# Tuning a minibinder against an Acp29AB-like protein

The starting design is a 68-residue minibinder, modelled against an Acp29AB-like accessory gland protein from the montium subgroup. The target sequence may represent a single domain.

Target sequence: MLQRGLIFTIISCLLASGLAQENEASASLSSSPEHIKKQIPSSFEQIGSRFFYISRFARKNWFAAADTCRQIGGQLATIQSDEELAAISPHLKRESYWIDMNDLVANGKYVSWSTGKAATYFKWHPNQSEAKLNNEHCVDLFQAEMFYGSCFNKNLFICEAIEEN

Starting binder sequence: MKPRSKDEKRAMEKEFERELKIIRSSPPTDETYRKVQKLRQKFQAFNLNNDDDDDDGDDEQRERRRRR

A model of the two together, with the target as the first chain:
Amino acid sequence: MLQRGLIFTIISCLLASGLAQENEASASLSSSPEHIKKQIPSSFEQIGSRFFYISRFARKNWFAAADTCRQIGGQLATIQSDEELAAISPHLKRESYWIDMNDLVANGKYVSWSTGKAATYFKWHPNQSEAKLNNEHCVDLFQAEMFYGSCFNKNLFICEAIEEN
Amino acid sequence: MKPRSKDEKRAMEKEFERELKIIRSSPPTDETYRKVQKLRQKFQAFNLNNDDDDDDGDDEQRERRRRR
């Protein structure tokens, strides 16, 4: 039994080599700090005070939906208030939409993974006071109400744009 | 090349729940959250390849409950 392969992750950064002479144009302006704030990708639309992408056709499980949101430059959406829910709802079909709310880490403790915060806004459908199945860890939105569901169910989904300074 | 079967999907989901239960046996800490993220990543590639069909039965039943 030889279990000794120490693996170095060798991601060599390419260091472009020496150009030691380009200091003559030393009056180079500072140019980029604030304008490098991210731009909202064009696939996102303004709804209320924030920007969202609402999927129209592809149904994905919660994990794939979250990854798709990241791939298009956002993250799975966290809904923050009744006002925001009301602003989003006219854009939705009569379908289930994944949102960034789950209790994967601790049963009954819902978090918004994209914000790192405990969820503070809930809009459960009244029948969600019934027995929750033990495999239901993710939350979807259907007709402006929240439902538990298996994270493996395939739903439409809502992304929010990532905000940075 | 074998198509993904309903039995393979259930087995994967059962394995996910088994691993999640182990993680949840500890108090929720930053390490616990990282373990859940690693669990998510482990199952992500399989789930992306299963986008295109037949969860419809389960979704329809949940939708009926939602319609009231």

The binder rests on the target mainly through two helices. On helix 1, E13, F16 and L20 cover target F152, F63, L104 and H137, while E17 and R24 supply hydrogen bonds. On helix 2, Y33, V36, Q37 and R40 lie along target V105, V111, L104, W113 and F63. An acidic loop then leads to helix 3 and an arginine-rich tail.

All structures and outcomes here are computed, and none has been confirmed by experiment. Each variant is built on and compared with the baseline, the best design up to that point.

## Q37K+D51G

Were the binder to take on Q37K+D51G, the predicted result would be essentially no change in binding. On helix 2, Q37 lies against target W113, which lysine only grazes. In the loop, D51 makes a backbone hydrogen bond to target K154, and glycine loses it. The binder repositions and its Q44 meets target F63, perhaps offsetting those losses. The baseline stays.

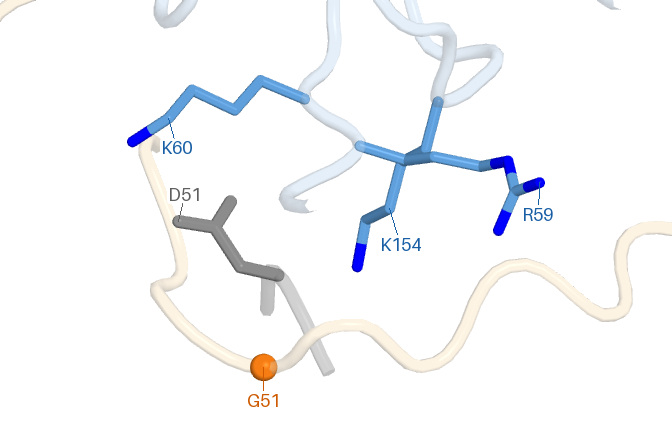
D51G beside target R59, K60 and K154, with the old side chain gray, the new one orange and target residues blue, as in all close-ups. Throughout, dashed lines are the polar contacts of just the one model drawn; the description keeps to bonds found in a majority of the models.

## E17Q+R68H

E17Q+R68H weakens predicted binding and is dropped. E17, on helix 1, touches target N135 and hydrogen-bonds to H137, whereas the terminal R68 only brushes target H125 and N127. The variant cannot be placed reliably, so its contacts are unknown. Neutralizing the more engaged E17 is a plausible cause, but the replacements are not separated.

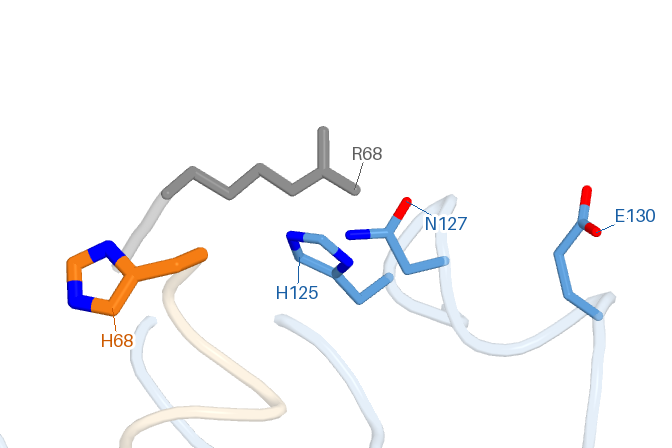
R68H near target H125, N127 and E130.

## N50G

Introducing N50G leaves computed affinity about where it was. The loop's backbone hydrogen bond to target K154 fades to a glancing contact. As the binder adjusts, its F43 reaches target F152 and its Q44 reaches F63, while its P28 leaves target A106. The hydrogen bond seems expendable, and the baseline keeps N50.

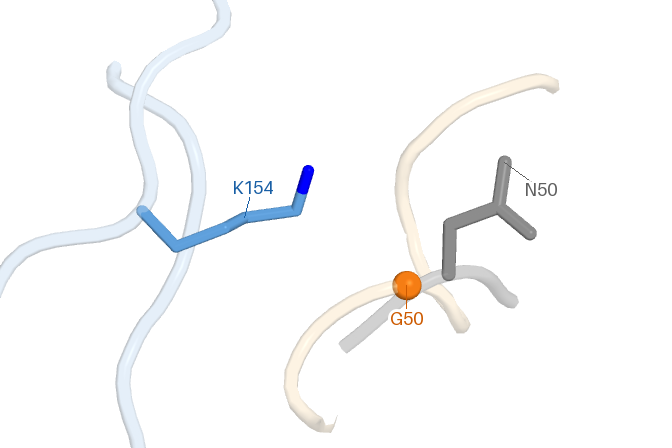
N50G beside target K154.

## E13N+Y33F

The E13N+Y33F variant is predicted to bind far less avidly than the baseline and is discarded. E13, on helix 1, rests against target F152, and Y33, on helix 2, covers target V105, V111 and W113. Asparagine shortens and neutralizes the first, and phenylalanine removes the hydroxyl of the second. No trustworthy arrangement emerges to show which matters.

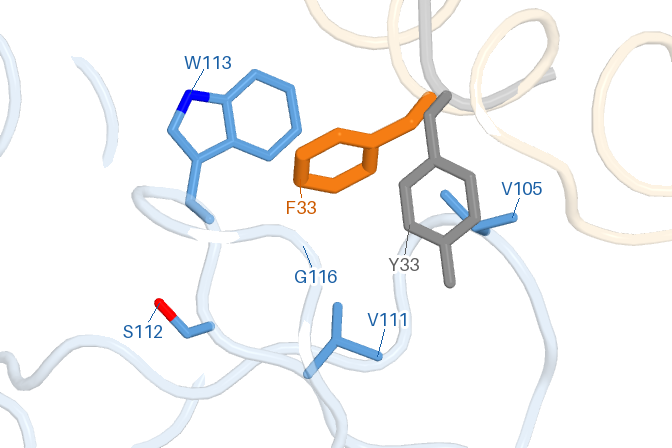
Y33F among target V105, V111, S112, W113 and G116.

## E13Q+R24K

The E13Q+R24K variant may well bind much less tightly than the baseline, by prediction, and is set aside. On helix 1, R24 forms a salt bridge with target D103, hydrogen-bonds to H137 and the backbone of D103 and L104, and leans on N107. Lysine keeps the charge but lacks arginine's broad fan of hydrogen-bond donors. That could explain the loss, but the variant's placement is uncertain, and E13 beside target F152 again loses its charge.

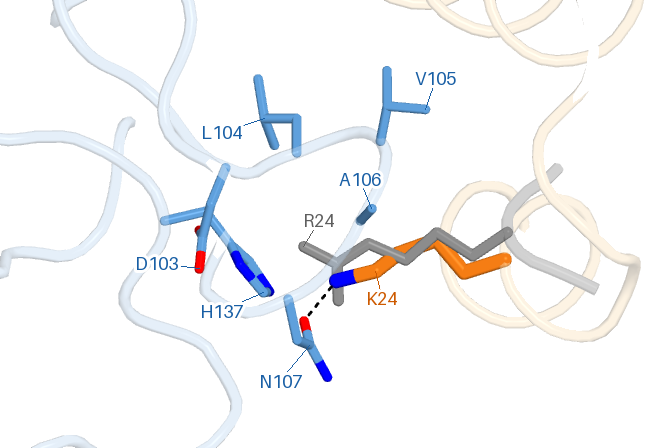
R24K beside target D103, L104, V105, A106, N107 and H137.

## E17W+D59N

With E17W+D59N, the expected result is little change in binding, so the baseline stands. Tryptophan gives up the hydrogen bond to target H137 but spreads across N135, H137, C151 and F152. On helix 3, the previously unengaged position 59 now skims target N153. The binder moves, and its R24 loses the salt bridge to target D103. Added surface may compensate for the lost polar bonds.

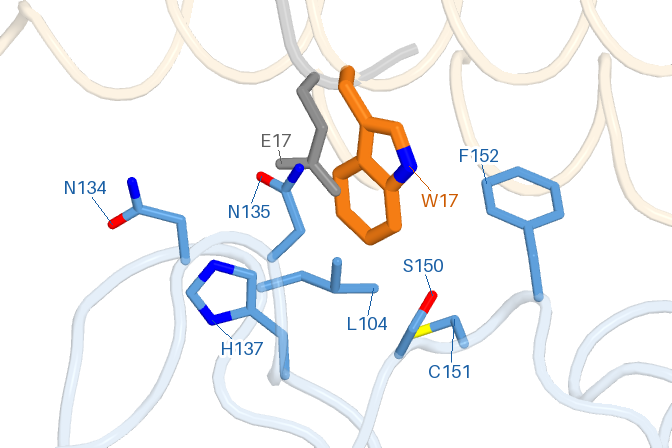
E17W among target L104, N134, N135, H137, S150, C151 and F152.

## E17R+D55E

E17R+D55E sharply weakens predicted binding and is not kept. D55 is a loop residue with no lasting hold on the target, and glutamate preserves its charge. Suspicion therefore falls on E17R, which reverses the charge beside target H137, close to the binder's own R24. With no dependable model of the complex, this remains an inference.

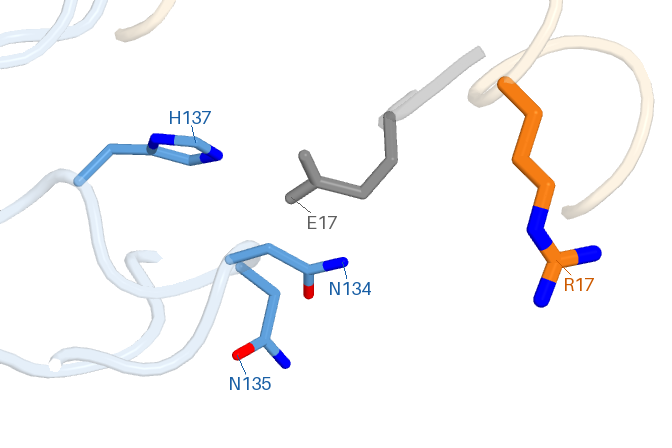
E17R near target N134, N135 and H137, with the variant laid onto the earlier design's pose.

## R40V

Introducing R40V increases computed affinity. On helix 2, arginine touches target F63, whereas valine nestles against both F63 and W113. A compact nonpolar side chain probably suits these aromatic rings better than a long charged one. Nearby, binder Q44 trades its hydrogen bond to target D67 for one to the F63 backbone. This single replacement becomes part of the baseline.

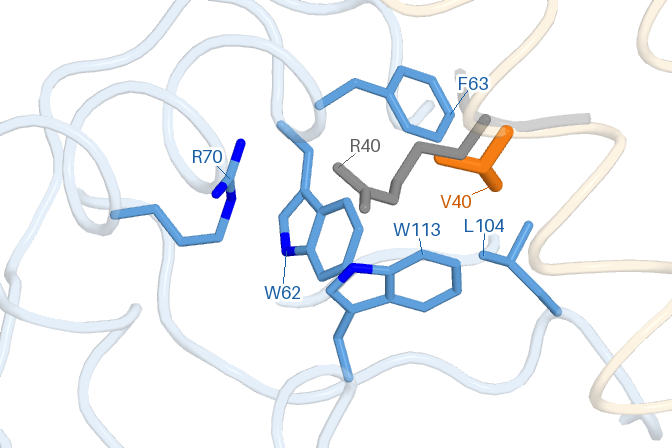
R40V among target W62, F63, R70, L104 and W113.

## D51P+R62L

The D51P+R62L variant is predicted to bind about as well as the baseline and is not adopted. Loop residue D51 now scarcely reaches target K154, and proline makes no persistent contact. Neither arginine nor leucine engages from position 62 on helix 3. The binder resettles, with its Q61 bonding to target N153 and its R65 pairing with target D140, to no evident benefit.

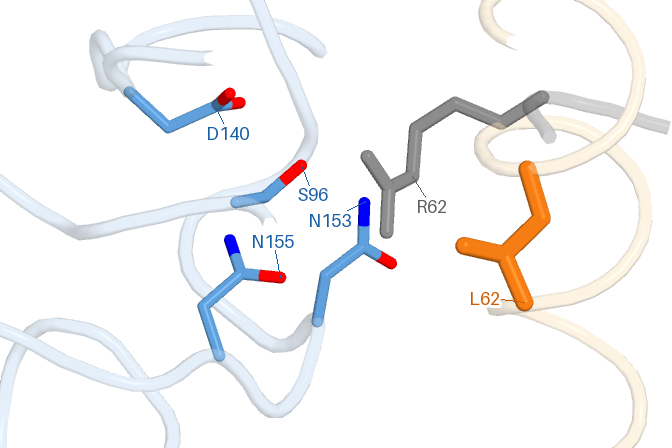
R62L with target S96, D140, N153 and N155.

## F43Y+D55L

The F43Y+D55L variant may well bind more tightly than the baseline, according to the prediction, and both replacements are carried forward. On helix 2, F43 has no consistent partner, but tyrosine lies against target F63 and F152. Loop position 55 stays clear of the target as either residue. The aromatic contacts offer the simplest explanation, although removing an acidic loop residue could help indirectly.

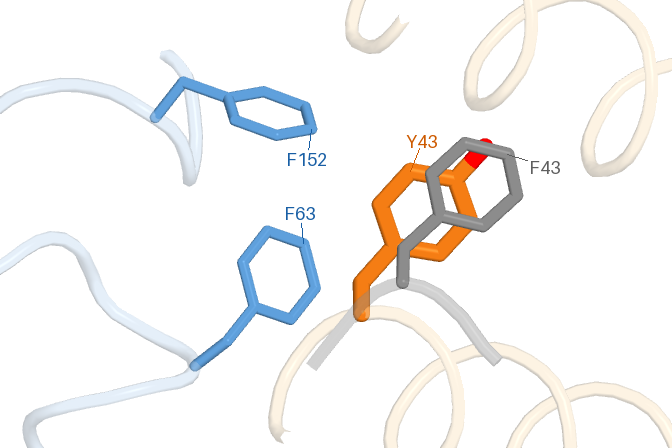
F43Y beside target F63 and F152.

## R62D

Were the binder to take on R62D, modelled binding would hardly change. In the current baseline, R62 on helix 3 hydrogen-bonds to the backbone of target K154 but sits near the like-charged target R59. Aspartate loses both interactions, which may cancel, and binder Q61 meets target N153 as the complex adjusts. R62 stays.

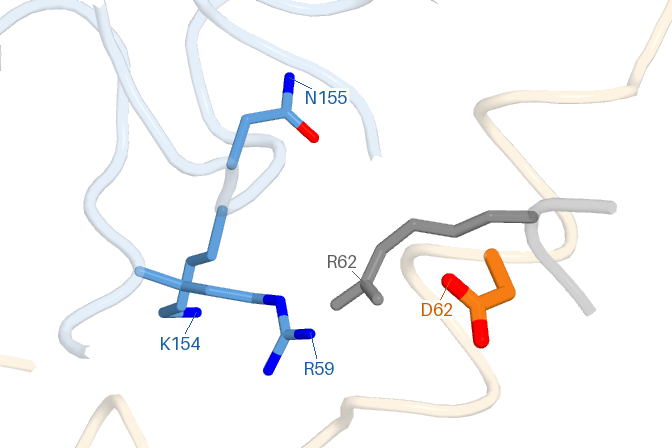
R62D near target R59, K154 and N155.

## D51Q+R66L

D51Q+R66L leaves predicted binding about the same and is not retained. Loop position 51 exchanges contact with target K60 for a backbone hydrogen bond to K154. On helix 3, R66 forms a salt bridge with target D140 and lies over F142 and F147. Leucine keeps both rings and adds target H125, so nonpolar contact may stand in for the charge pair.

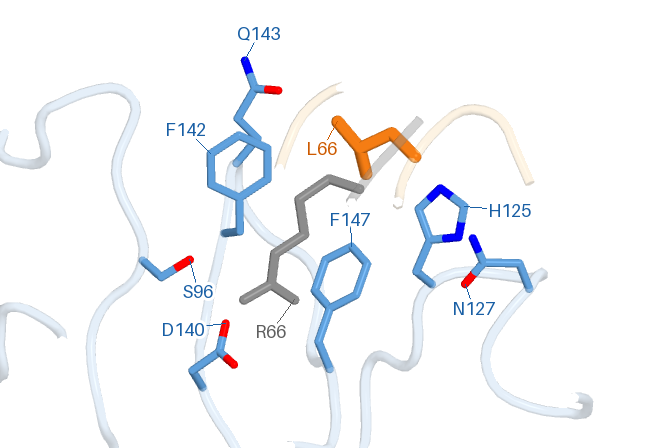
R66L among target S96, H125, N127, D140, F142, Q143 and F147.

## L55I+R66Y

Introducing L55I+R66Y leaves computed affinity roughly unchanged, so the baseline holds. Isoleucine, like leucine, stays off the target at loop position 55. Tyrosine at 66 touches only target F142, giving up F147 and the D140 salt bridge. With two substitutes tolerated, that salt bridge appears to contribute little.

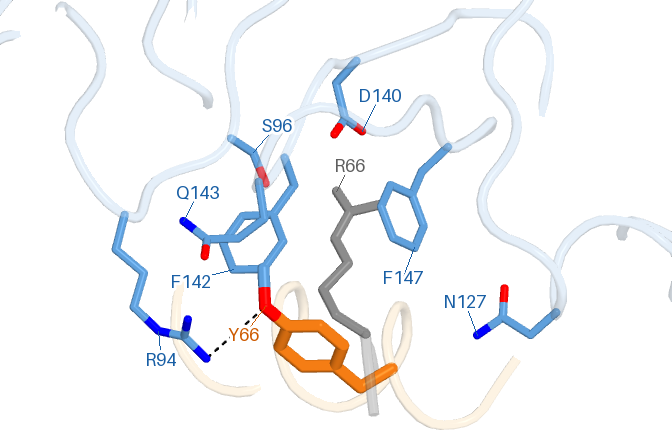
R66Y among target R94, S96, N127, D140, F142, Q143 and F147.

## Y33H+N47L

The Y33H+N47L variant is predicted to bind more avidly and becomes the new baseline. Both positions lie on helix 2. Y33 by now touches target V105 and G116, and histidine keeps only V105. N47 hydrogen-bonds to target N61, while leucine bonds to it through the backbone and adds nonpolar contact with F63 and F152.

The interface rearranges: binder E17 and F46 reach target F152, Y43 leaves both target rings, and F16 leaves target L104. Leucine's fit against the rings is an attractive explanation, but neither replacement is tested alone.

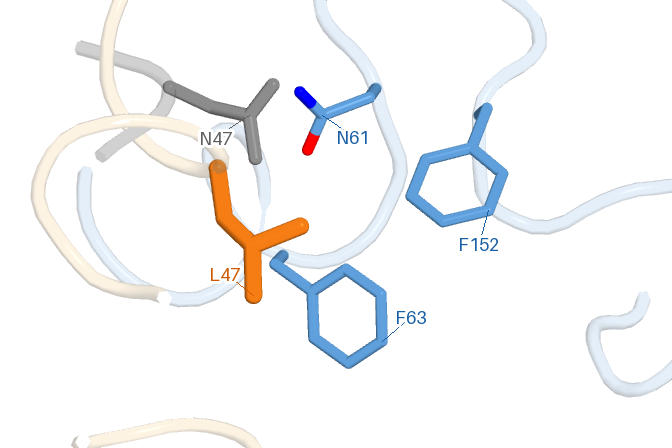
N47L beside target N61, F63 and F152.

## G57E

Taken alone, G57E may well give the same predicted affinity as the baseline, and it is left out. Neither residue engages the target from this loop position. With some repositioning, binder R64 pairs with target E136 and binder R65 bonds to N155. Meanwhile binder V36 leaves target L104, and binder D52 loses its salt bridge to K154, so the exchanges may balance.

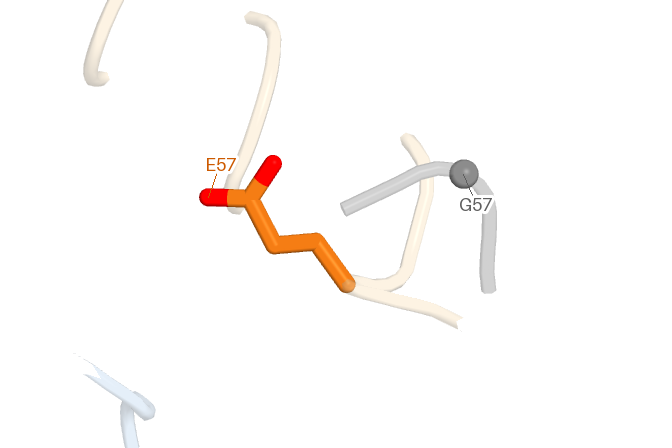
G57E, with the old binder laid onto the new pose and no target residue close enough to draw.

## E17L+R24L

With E17L+R24L, the predicted result is a large loss of binding, and the baseline is retained. On helix 1, L17 keeps target F152 but loses N135 and the hydrogen bond to H137. L24 cannot reproduce arginine's bonds to target H137 and the D103 and L104 backbone, and lies against V105 and W113 instead. The displaced binder also loses its P28 and H33 contacts with target A106 and V105. These polar bonds probably hold helix 1 in register, though the two replacements cannot be judged separately.

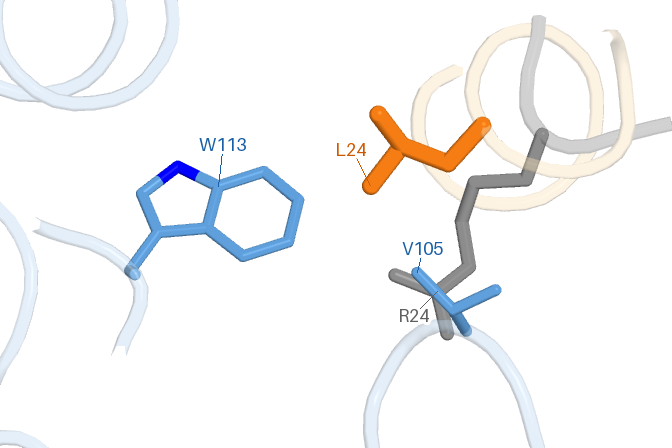
R24L near target V105 and W113, with the old binder laid onto the new pose.

## K6Y

K6Y leaves predicted binding essentially unchanged and is not carried forward. This early position on helix 1 has no regular target partner as lysine or tyrosine. Elsewhere the fit drifts: binder N50 bonds to target N61, while binder F46 and D52 release target F152 and K154. An aromatic ring seems to offer little this far from the interface.

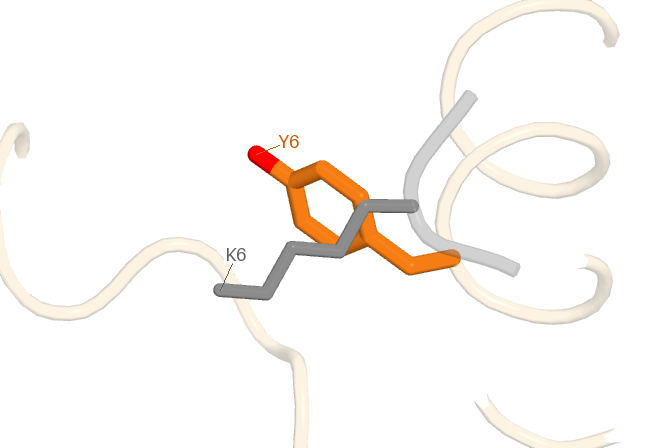
K6Y, with no target residue close enough to draw.

## The final design and what the target wants

The best design carries Y33H+R40V+F43Y+N47L+D55L. It is predicted to bind far better than the start, with a confidently modelled interface.

Final binder sequence: MKPRSKDEKRAMEKEFERELKIIRSSPPTDETHRKVQKLVQKYQAFLLNNDDDDLDGDDEQRERRRRR

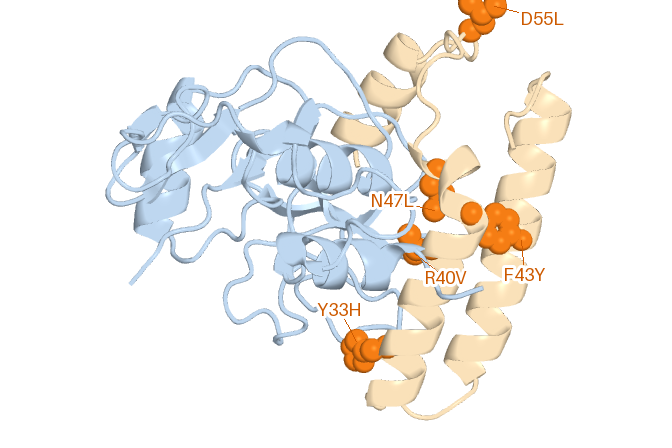
The final complex, with the target pale blue, the binder pale orange and side chains that differ from the start as orange spheres.

The predictions favor nonpolar coverage of target F63, W113, F152, L104 and V105. Binder F16, L20 and V36 provide it, together with a compact valine at 40, the only improvement isolated by a single replacement, and a leucine at 47. H33, Y43 and L55 arrive in improving pairs, so their own value is uncertain, and the last two lack steady contacts in the final model.

They also favor keeping arginine at binder position 24, facing target H137 and the D103 and L104 backbone, and glutamate at 13 and 17. Every variant altering E13 or R24 fares much worse, though always alongside a second replacement. At 17, tryptophan is tolerated, perhaps through its broad surface, while variants with glutamine, arginine or leucine lose predicted affinity.

The changes to avoid are thus those that strip helix 1 of these charged contacts. Binder position 6, the acidic loop and helix 3 accept varied side chains, and new salt bridges from helix 3 bring no clear predicted gain.